Minibinder variants against a DUF1905 domain-containing protein

The target was a DUF1905 domain-containing protein from Alphaproteobacteria, possibly one domain of a longer chain. Its binding site lay mostly on strands and loops.

Target sequence: MSSDIPPLAHIRFTGTVIEWRGPAPFFFIAVPSDLVETVRRAARLASYGWGVVPVQASVNDTAFTTSLFPKDGGYLLPLKVVVRKNAGIALGDTVTVDIQVAGKDGM

Starting minibinder, 91 residues: DRERELFRLFISKALKYFKSKAMRDAARSFLERGDTSLVREALKDEDLRVEYMAVATGLLRNDPEVRRAAGGAKDAFDLMKIFMKFMERNQ

Predicted complex (target, then binder):
């Protein structure tokens, strides 16, 4: 376990579930500003040149995979309905978040 | 109008990056017939919105023509708002 290849970034924080309204409500947690550079550096190292950042994540111990979306110089973690239901979270809740960025072969 | 031209440009560039059949069919319907309804309906689906966001983010980053045409739109969220207003006017 401790000798495994580490992720390119591994961040943990508490965040609040926020809403962005498009064609339907879309829910996110923002990466705190002091962790944004850690994610950006990992994305460059992983050669994720397209623009979104594939991640392995958990919220309150519910694990899932998704991509971070850039917005306003930071990153948003999307929370699909299945994740919100499984984790028992709703708009405005404060949750514990774990995010890992791995290289394409280092899943 | 500018929004229509931006939307057409975006869809024409995005088609080759969409992996889902539904997004590809919706894009083709618009390019071939001017029909926005399938794109509008597709974007109500969570998975298809995530696909849109990834493709739009990539085109804004990597396609100078899309980036220039987007004007003040800074990200895929801004683009989606522009496109939803356009599609709403054309239903």
């Amino acid at each position: 376990m401790s000798s495994d290849i580490p992720p390119l970034a591994h961040i943990r924080f508490t965040g609040t579930v926020i809403e962005w309204r498009g064609p339907a409500p879309f829910f996110f947690i923002a990466v705190p500003s002091d962790l944004v550079e850690t994610v950006r550096r990992a994305a460059r190292l992983a050669s994720y040149g397209w623009g979104v950042v594939p991640v392995q994540a958990s919220v309150n111990d519910t694990a899932f995979t998704t991509s971070l979306f850039p917005k306003d110089g930071g990153y948003l973690l999307p929370l699909k309905v299945v994740v919100r239901k499984n984790a028992g979270i709703a708009l405005g809740d404060t949750v514990t978040v774990d995010i890992q960025v791995a290289g394409k072969d280092g899943m | 109008d500018r929004e229509r031209e931006l939307f057409r440009l975006f869809i024409s560039k995005a088609l080759k990056y969409f992996k889902s059949k539904a997004m590809r069919d919706a894009a083709r319907s618009f390019l071939e017939r001017g029909d926005t309804s399938l794109v509008r309906e597709a974007l109500k689906d969570e998975d298809l919105r995530v696909e849109y966001m990834a493709v739009a983010t990539g085109l804004l980053r990597n396609d100078p023509e899309v980036r220039r045409a987007a004007g003040g739109a800074k990200d895929a969220f801004d683009l989606m708002k522009i496109f939803m207003k356009f599609m709403e006017r054309n239903q």

The target's strands presented aromatic W20, F26, F28 and F69, along with charged K71, while its loops contributed P23, the stretch from G49 to V52, D72 and K80. All structures and outcomes here were model predictions, and experiments might show otherwise. Each candidate was made by mutating the reference, the best binder up to that point, and was compared with it.

1. On the matter of R to K at position 49 and D to L at position 75, predicted binding suffered badly. Binder R49 had rested on target P23, and binder D75 had formed a salt bridge with target K71. The candidate could not be placed reliably on the target. Leucine cannot keep that charge pair, which may have mattered, but the two mutations were not separated.

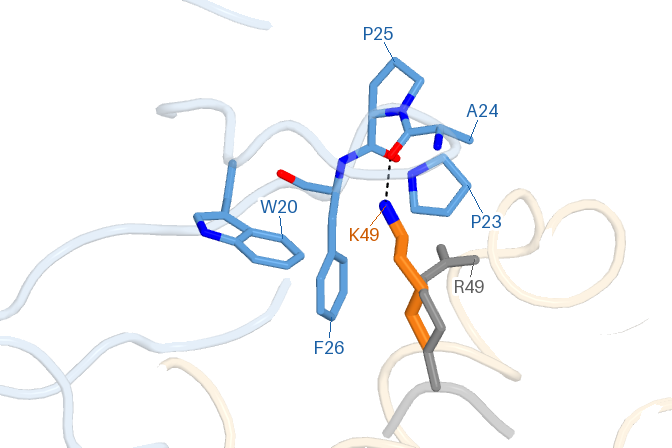
R to K at position 49 near target P23 and F26, with the old side chain gray, the new one orange and target residues blue. Throughout, dashed lines are the polar contacts of just the one model drawn; the text follows the consensus of the predictions, so the two can differ.

2. With L to M at position 43 and A to E at position 54 in place, the binder was predicted to bind worse. Binder L43 had grazed target P23, whereas M43 made no lasting contact. Position 54 traded packing on target V52 for packing on F69 and a backbone hydrogen bond to W50. Partly burying a carboxylate among nonpolar groups may have cost more than those contacts returned.

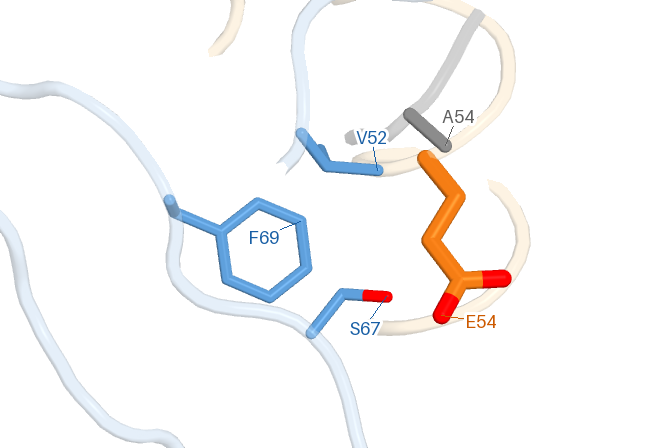
A to E at position 54, with target V52, S67 and F69.

3. What L to F at position 59 and N to T at position 62 did, basically, was reduce predicted binding. Binder F59 packed against target W50, which leucine had only brushed. Binder N62 had lightly touched target G49 and W50, and T62 reached only G49. These contacts did not readily explain the decline.

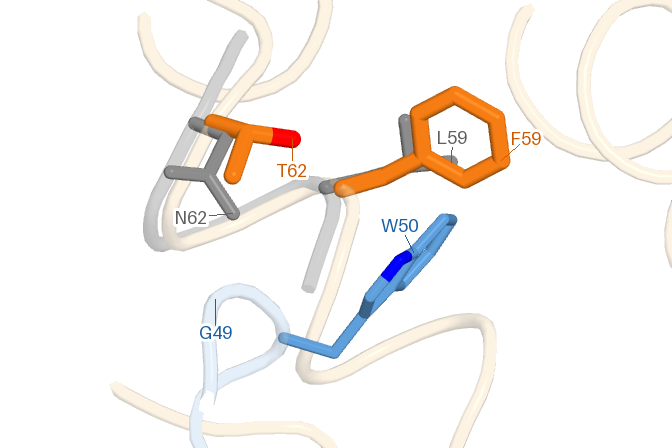
N to T at position 62 and L to F at position 59, with target G49 and W50.

4. As for F to M at position 77 and M to W at position 84, modelled binding suffered. Binder F77 had nestled among target W20, F28, F69, K71 and L76, and methionine kept all but F69. Position 84 stayed on target P23, and binder D78 gained a salt bridge to target K71. A flexible chain may have filled the aromatic pocket less well than a ring, though the bulky tryptophan could also have contributed.

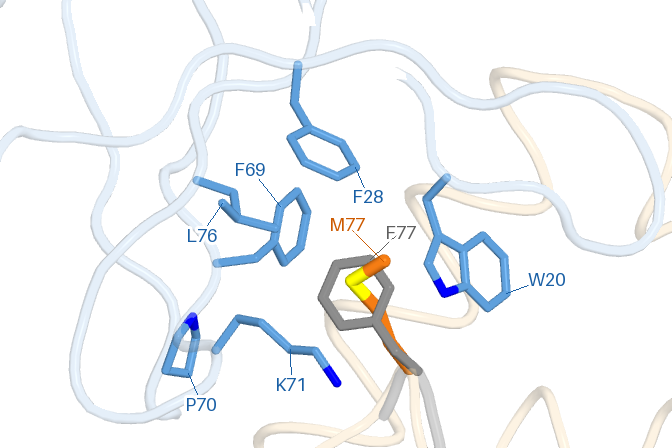
F to M at position 77, with target W20, F28, F69, K71 and L76.

5. With M to R at position 53 and D to L at position 75, the binder was expected to bind far worse. Binder M53 had lain against target F69, and binder D75 had paired with target K71. No dependable bound arrangement emerged. Putting a charge on a nonpolar patch and removing a salt bridge were both plausible causes, the latter shared with candidate 1.

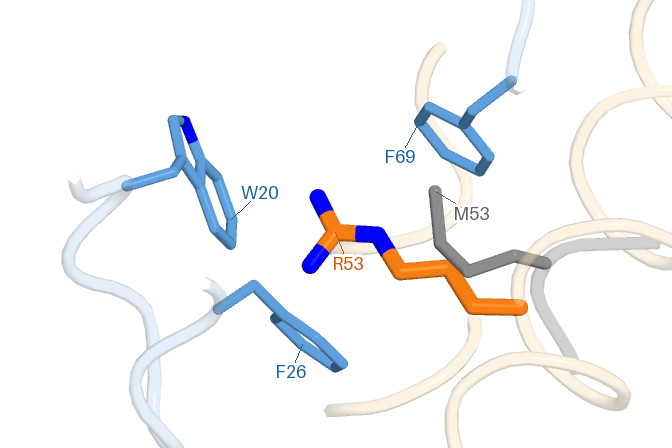
M to R at position 53, with target W20, F26 and F69.

6. What T to S at position 57 and F to A at position 77 did was sharply reduce computed binding. Binder T57 had fitted against target G51, V52 and P70, while binder F77 had occupied the aromatic pocket. The candidate's position was too uncertain to assign contacts. Both mutations removed nonpolar surface, a methyl group and a whole ring respectively, probably leaving too little to anchor the binder. The starting design remained the reference.

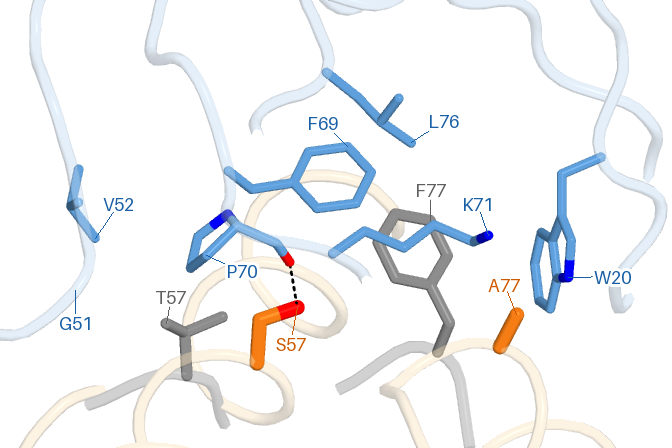
F to A at position 77 and T to S at position 57, with target W20, V52, F69 and P70.

7. On the matter of V to M at position 50 and T to I at position 57, predicted binding improved. Binder M50 kept valine's contacts with target F26 and F69 and extended to P78 and K80. Binder I57 retained target G51, V52 and P70 and added F69. Larger nonpolar side chains plausibly covered this surface more fully, though neither could be credited alone. Both mutations were carried into the new reference.

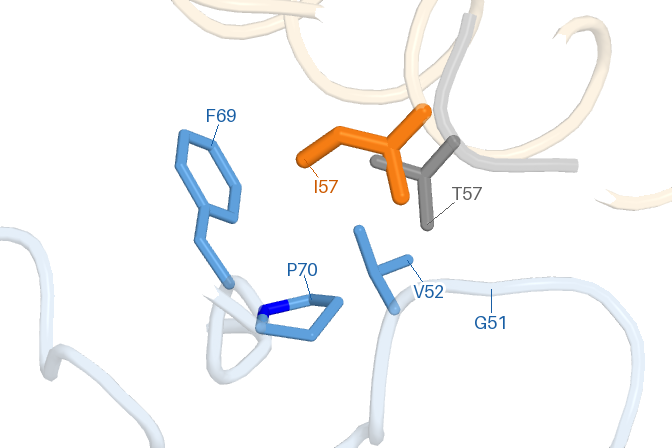
T to I at position 57, with target G51, V52, F69 and P70.

8. With R to K at position 49 and A to V at position 54 in place, modelled binding was about the same. Binder K49 kept arginine's packing on target F26 and hydrogen bond to the P25 backbone, but lost A24. Binder V54 stayed on target F69, adding V52 and a backbone hydrogen bond to W50. Neither mutation was kept, but the tolerance of lysine here cast further suspicion on position 75 in candidate 1.

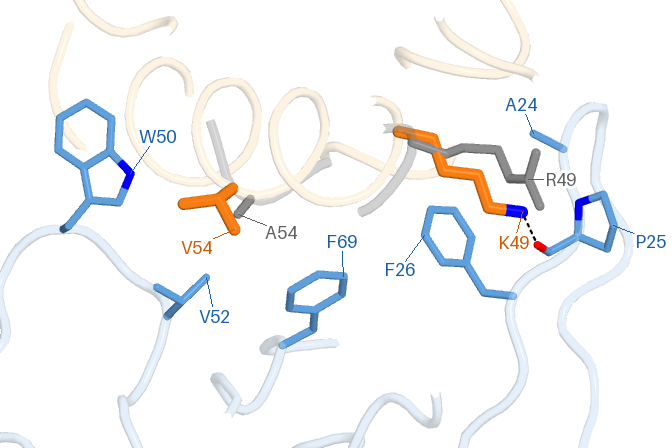
R to K at position 49 and A to V at position 54, with target P25, F26, W50, V52 and F69.

9. The effect of G to W at position 58 and K to R at position 74 was to reduce predicted binding greatly. Binder W58 pressed against target W50, which glycine had scarcely touched. Position 74, previously unengaged, formed a salt bridge with target D72 but approached the like-charged K71. Binder Y17, M50 and I57 lost target W50, F26 and V52 respectively, suggesting that the large ring may have pushed the interface out of register.

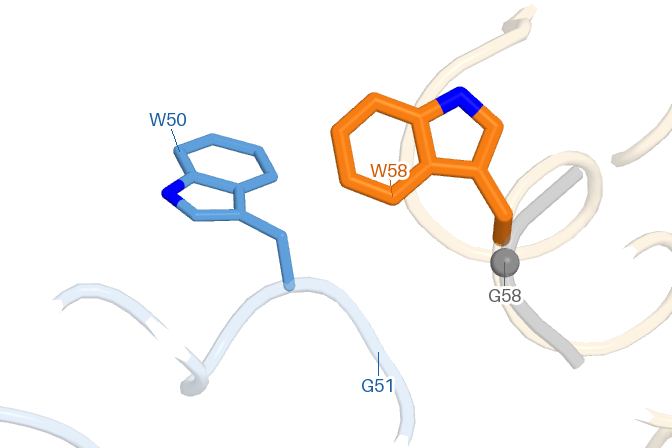
G to W at position 58, with target W50 and G51.

10. As for R to F at position 49 and I to T at position 57, computed binding improved. Binder R49 had contacted target A24, P25 and F26, whereas F49 sat against W20, P23 and F26, a group of rings well suited to an aromatic partner. The restored binder T57 gave up target F69 but kept G51, V52 and P70. Binder L43 and K44 also settled onto target P23, although binder E46 lost its salt bridge to target R84. The mutations were not tested separately, and both entered the new reference.

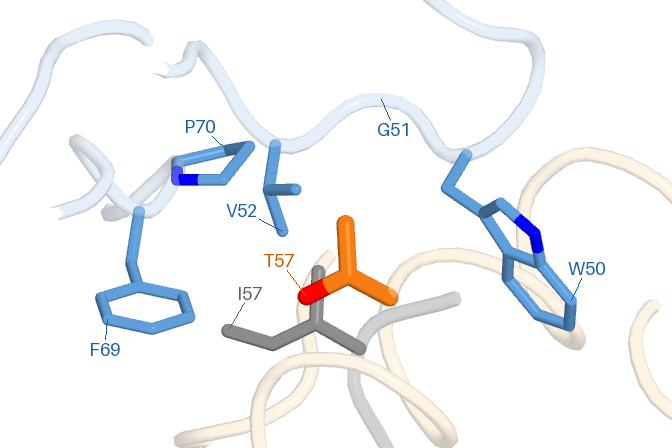
I to T at position 57, with target G51, V52, F69 and P70.

11. With D to Y at position 47 and F to Y at position 49, the binder was predicted to bind about as well as the reference. Binder Y47 packed against target K80 where aspartate had made a salt bridge, and binder Y49 kept target W20, P23 and F26. Either ring apparently suited position 49, and packing may have compensated for the lost charge pair.

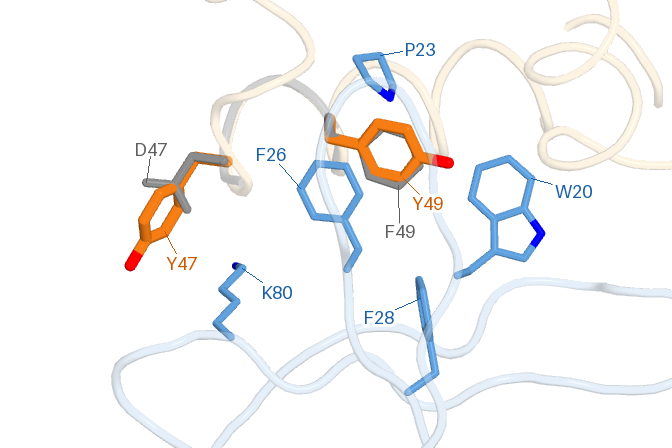
F to Y at position 49 and D to Y at position 47, with target W20, P23, F26 and K80.

12. What K to M at position 44 and E to D at position 46 did, basically, was leave expected binding as it was. Binder M44 lay on target P23 and A24 as lysine had, suggesting that this contact relied on the aliphatic chain more than the charge. Binder D46, though shorter than glutamate, still reached target F26 and K80 and hydrogen-bonded to the V81 backbone.

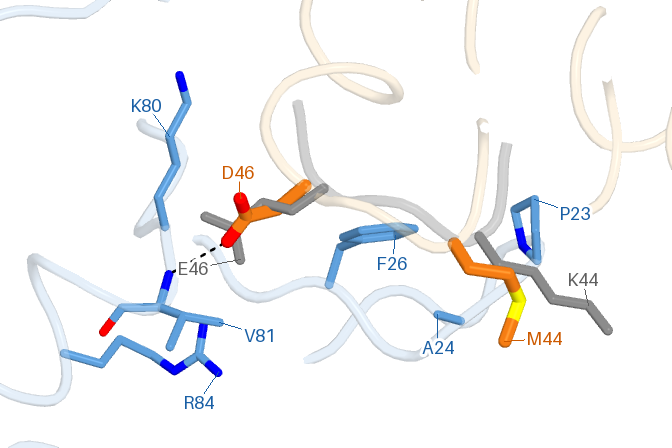
E to D at position 46 and K to M at position 44, with target P23, A24, F26, K80 and V81.

13. On the matter of Y to G at position 17 and M to F at position 50, predicted binding was essentially unaffected. Glycine gave up the contact between binder Y17 and target W50. Binder F50 kept methionine's packing on target F28, F69 and P78, and added F26 and K80. Either both changes mattered little, or a gain offset a loss.

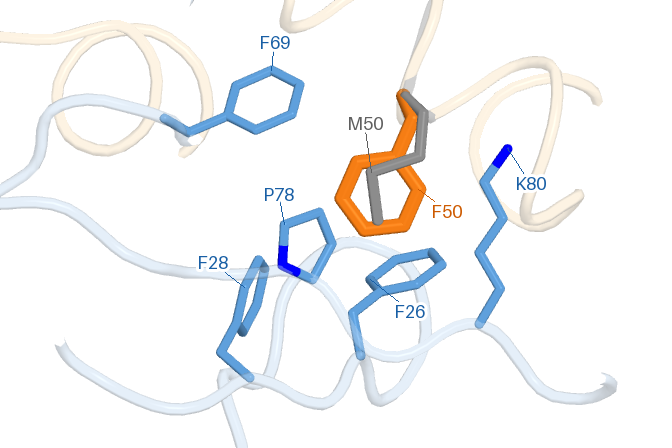
M to F at position 50, with target F26, F28, F69, P78 and K80.

14. With K to G at position 44 and M to F at position 53 in place, the binder was modelled as binding worse. Binder G44 only skimmed target P23, A24 and F26, where lysine had packed on the first two. Binder F53 met target F69 as methionine had. Lost packing and glycine's tendency to loosen helices offered one explanation, though a poorer fit at position 53 remained possible.

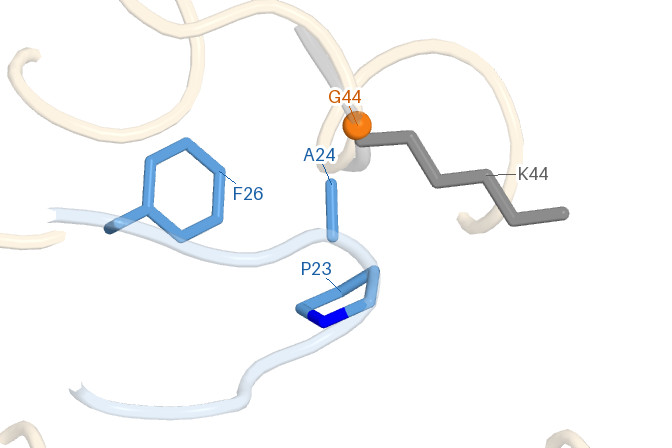
K to G at position 44, with target P23, A24 and F26.

15. What N to F at position 62 and K to L at position 81 did was leave computed binding roughly unchanged. Position 62 exchanged a hydrogen bond to the target G49 backbone for packing on G49 and W50. Binder L81 stayed against target W20 but lost lysine's hydrogen bond to the R21 backbone. Neither bond appeared essential when nonpolar contact was available.

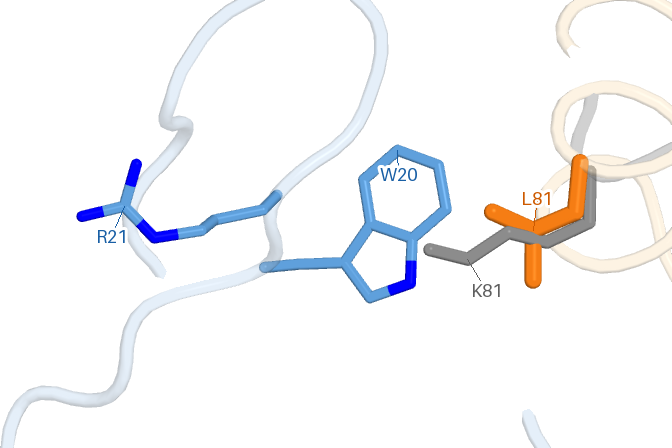
K to L at position 81, with target W20 and R21.

16. As for R to M at position 61 and K to R at position 74, predicted binding held about level. Binder M61 preserved arginine's packing along target G49, W50 and G51 without its hydrogen bond to the G49 backbone. Binder R74 leaned on target D72, where lysine had had no stable partner. Its tolerance here pointed to the tryptophan as the likelier problem in candidate 9.

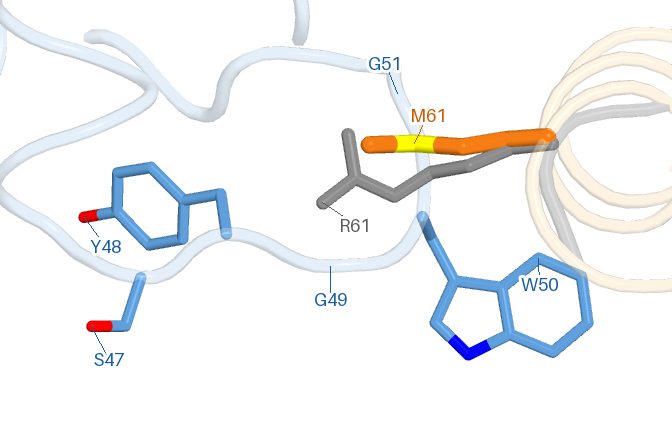
R to M at position 61, with target G49, W50 and G51.

17. With A to G at position 54 and K to R at position 81, the binder was expected to bind much the same. Glycine, like alanine, only brushed target W50, V52 and F69. Binder R81 lost lysine's contacts with target W20 and R21, suggesting that this position contributed little.

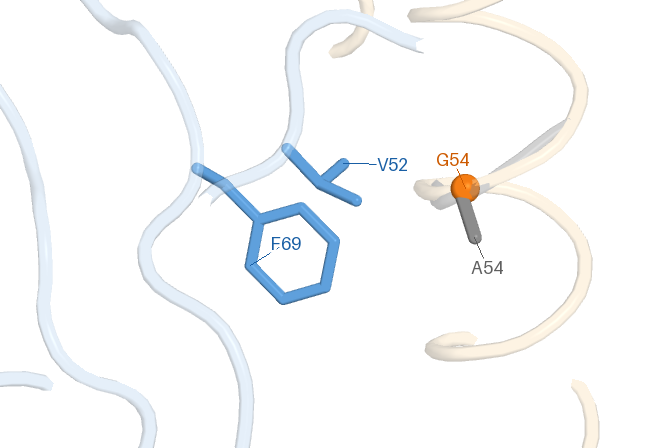
A to G at position 54, with target V52 and F69.

Candidate 10 remained the reference and was the best design overall, with far better predicted binding than the start. Its net mutations were R to F at position 49 and V to M at position 50, since position 57 had returned to threonine.

Final sequence: DRERELFRLFISKALKYFKSKAMRDAARSFLERGDTSLVREALKDEDLFMEYMAVATGLLRNDPEVRRAAGGAKDAFDLMKIFMKFMERNQ

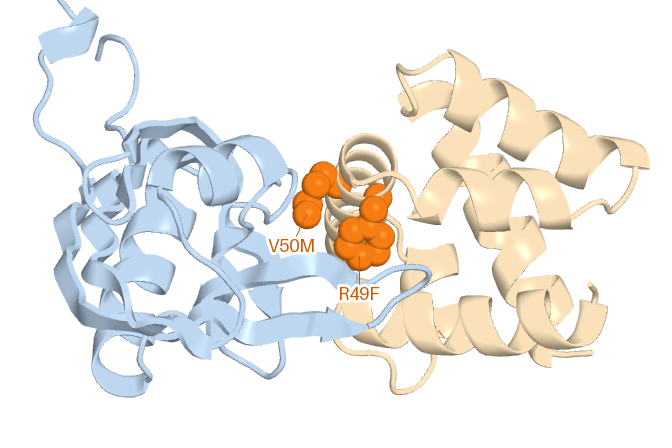
The final complex, with the target pale blue, the binder pale orange and the side chains differing from the start as orange spheres.

The predictions favored nonpolar coverage of the target's aromatic surface. That meant phenylalanine or tyrosine at binder position 49, against target W20, P23 and F26, and methionine or perhaps phenylalanine at position 50, against target F28, F69 and P78. They also favored keeping binder F77 in its pocket, M53 on target F69, threonine or isoleucine at position 57, a long side chain at position 44, and D75 beside target K71. Binder positions 46, 47, 61 and 81 accepted the substitutions tried.

Because mutations came in pairs, what to avoid could only be inferred. The likeliest liabilities for predicted binding were bulk at binder G58, whose backbone hydrogen-bonded to target W50, charge at positions 53 or 54, smaller side chains at 44 or 77, and loss of the acid at 75.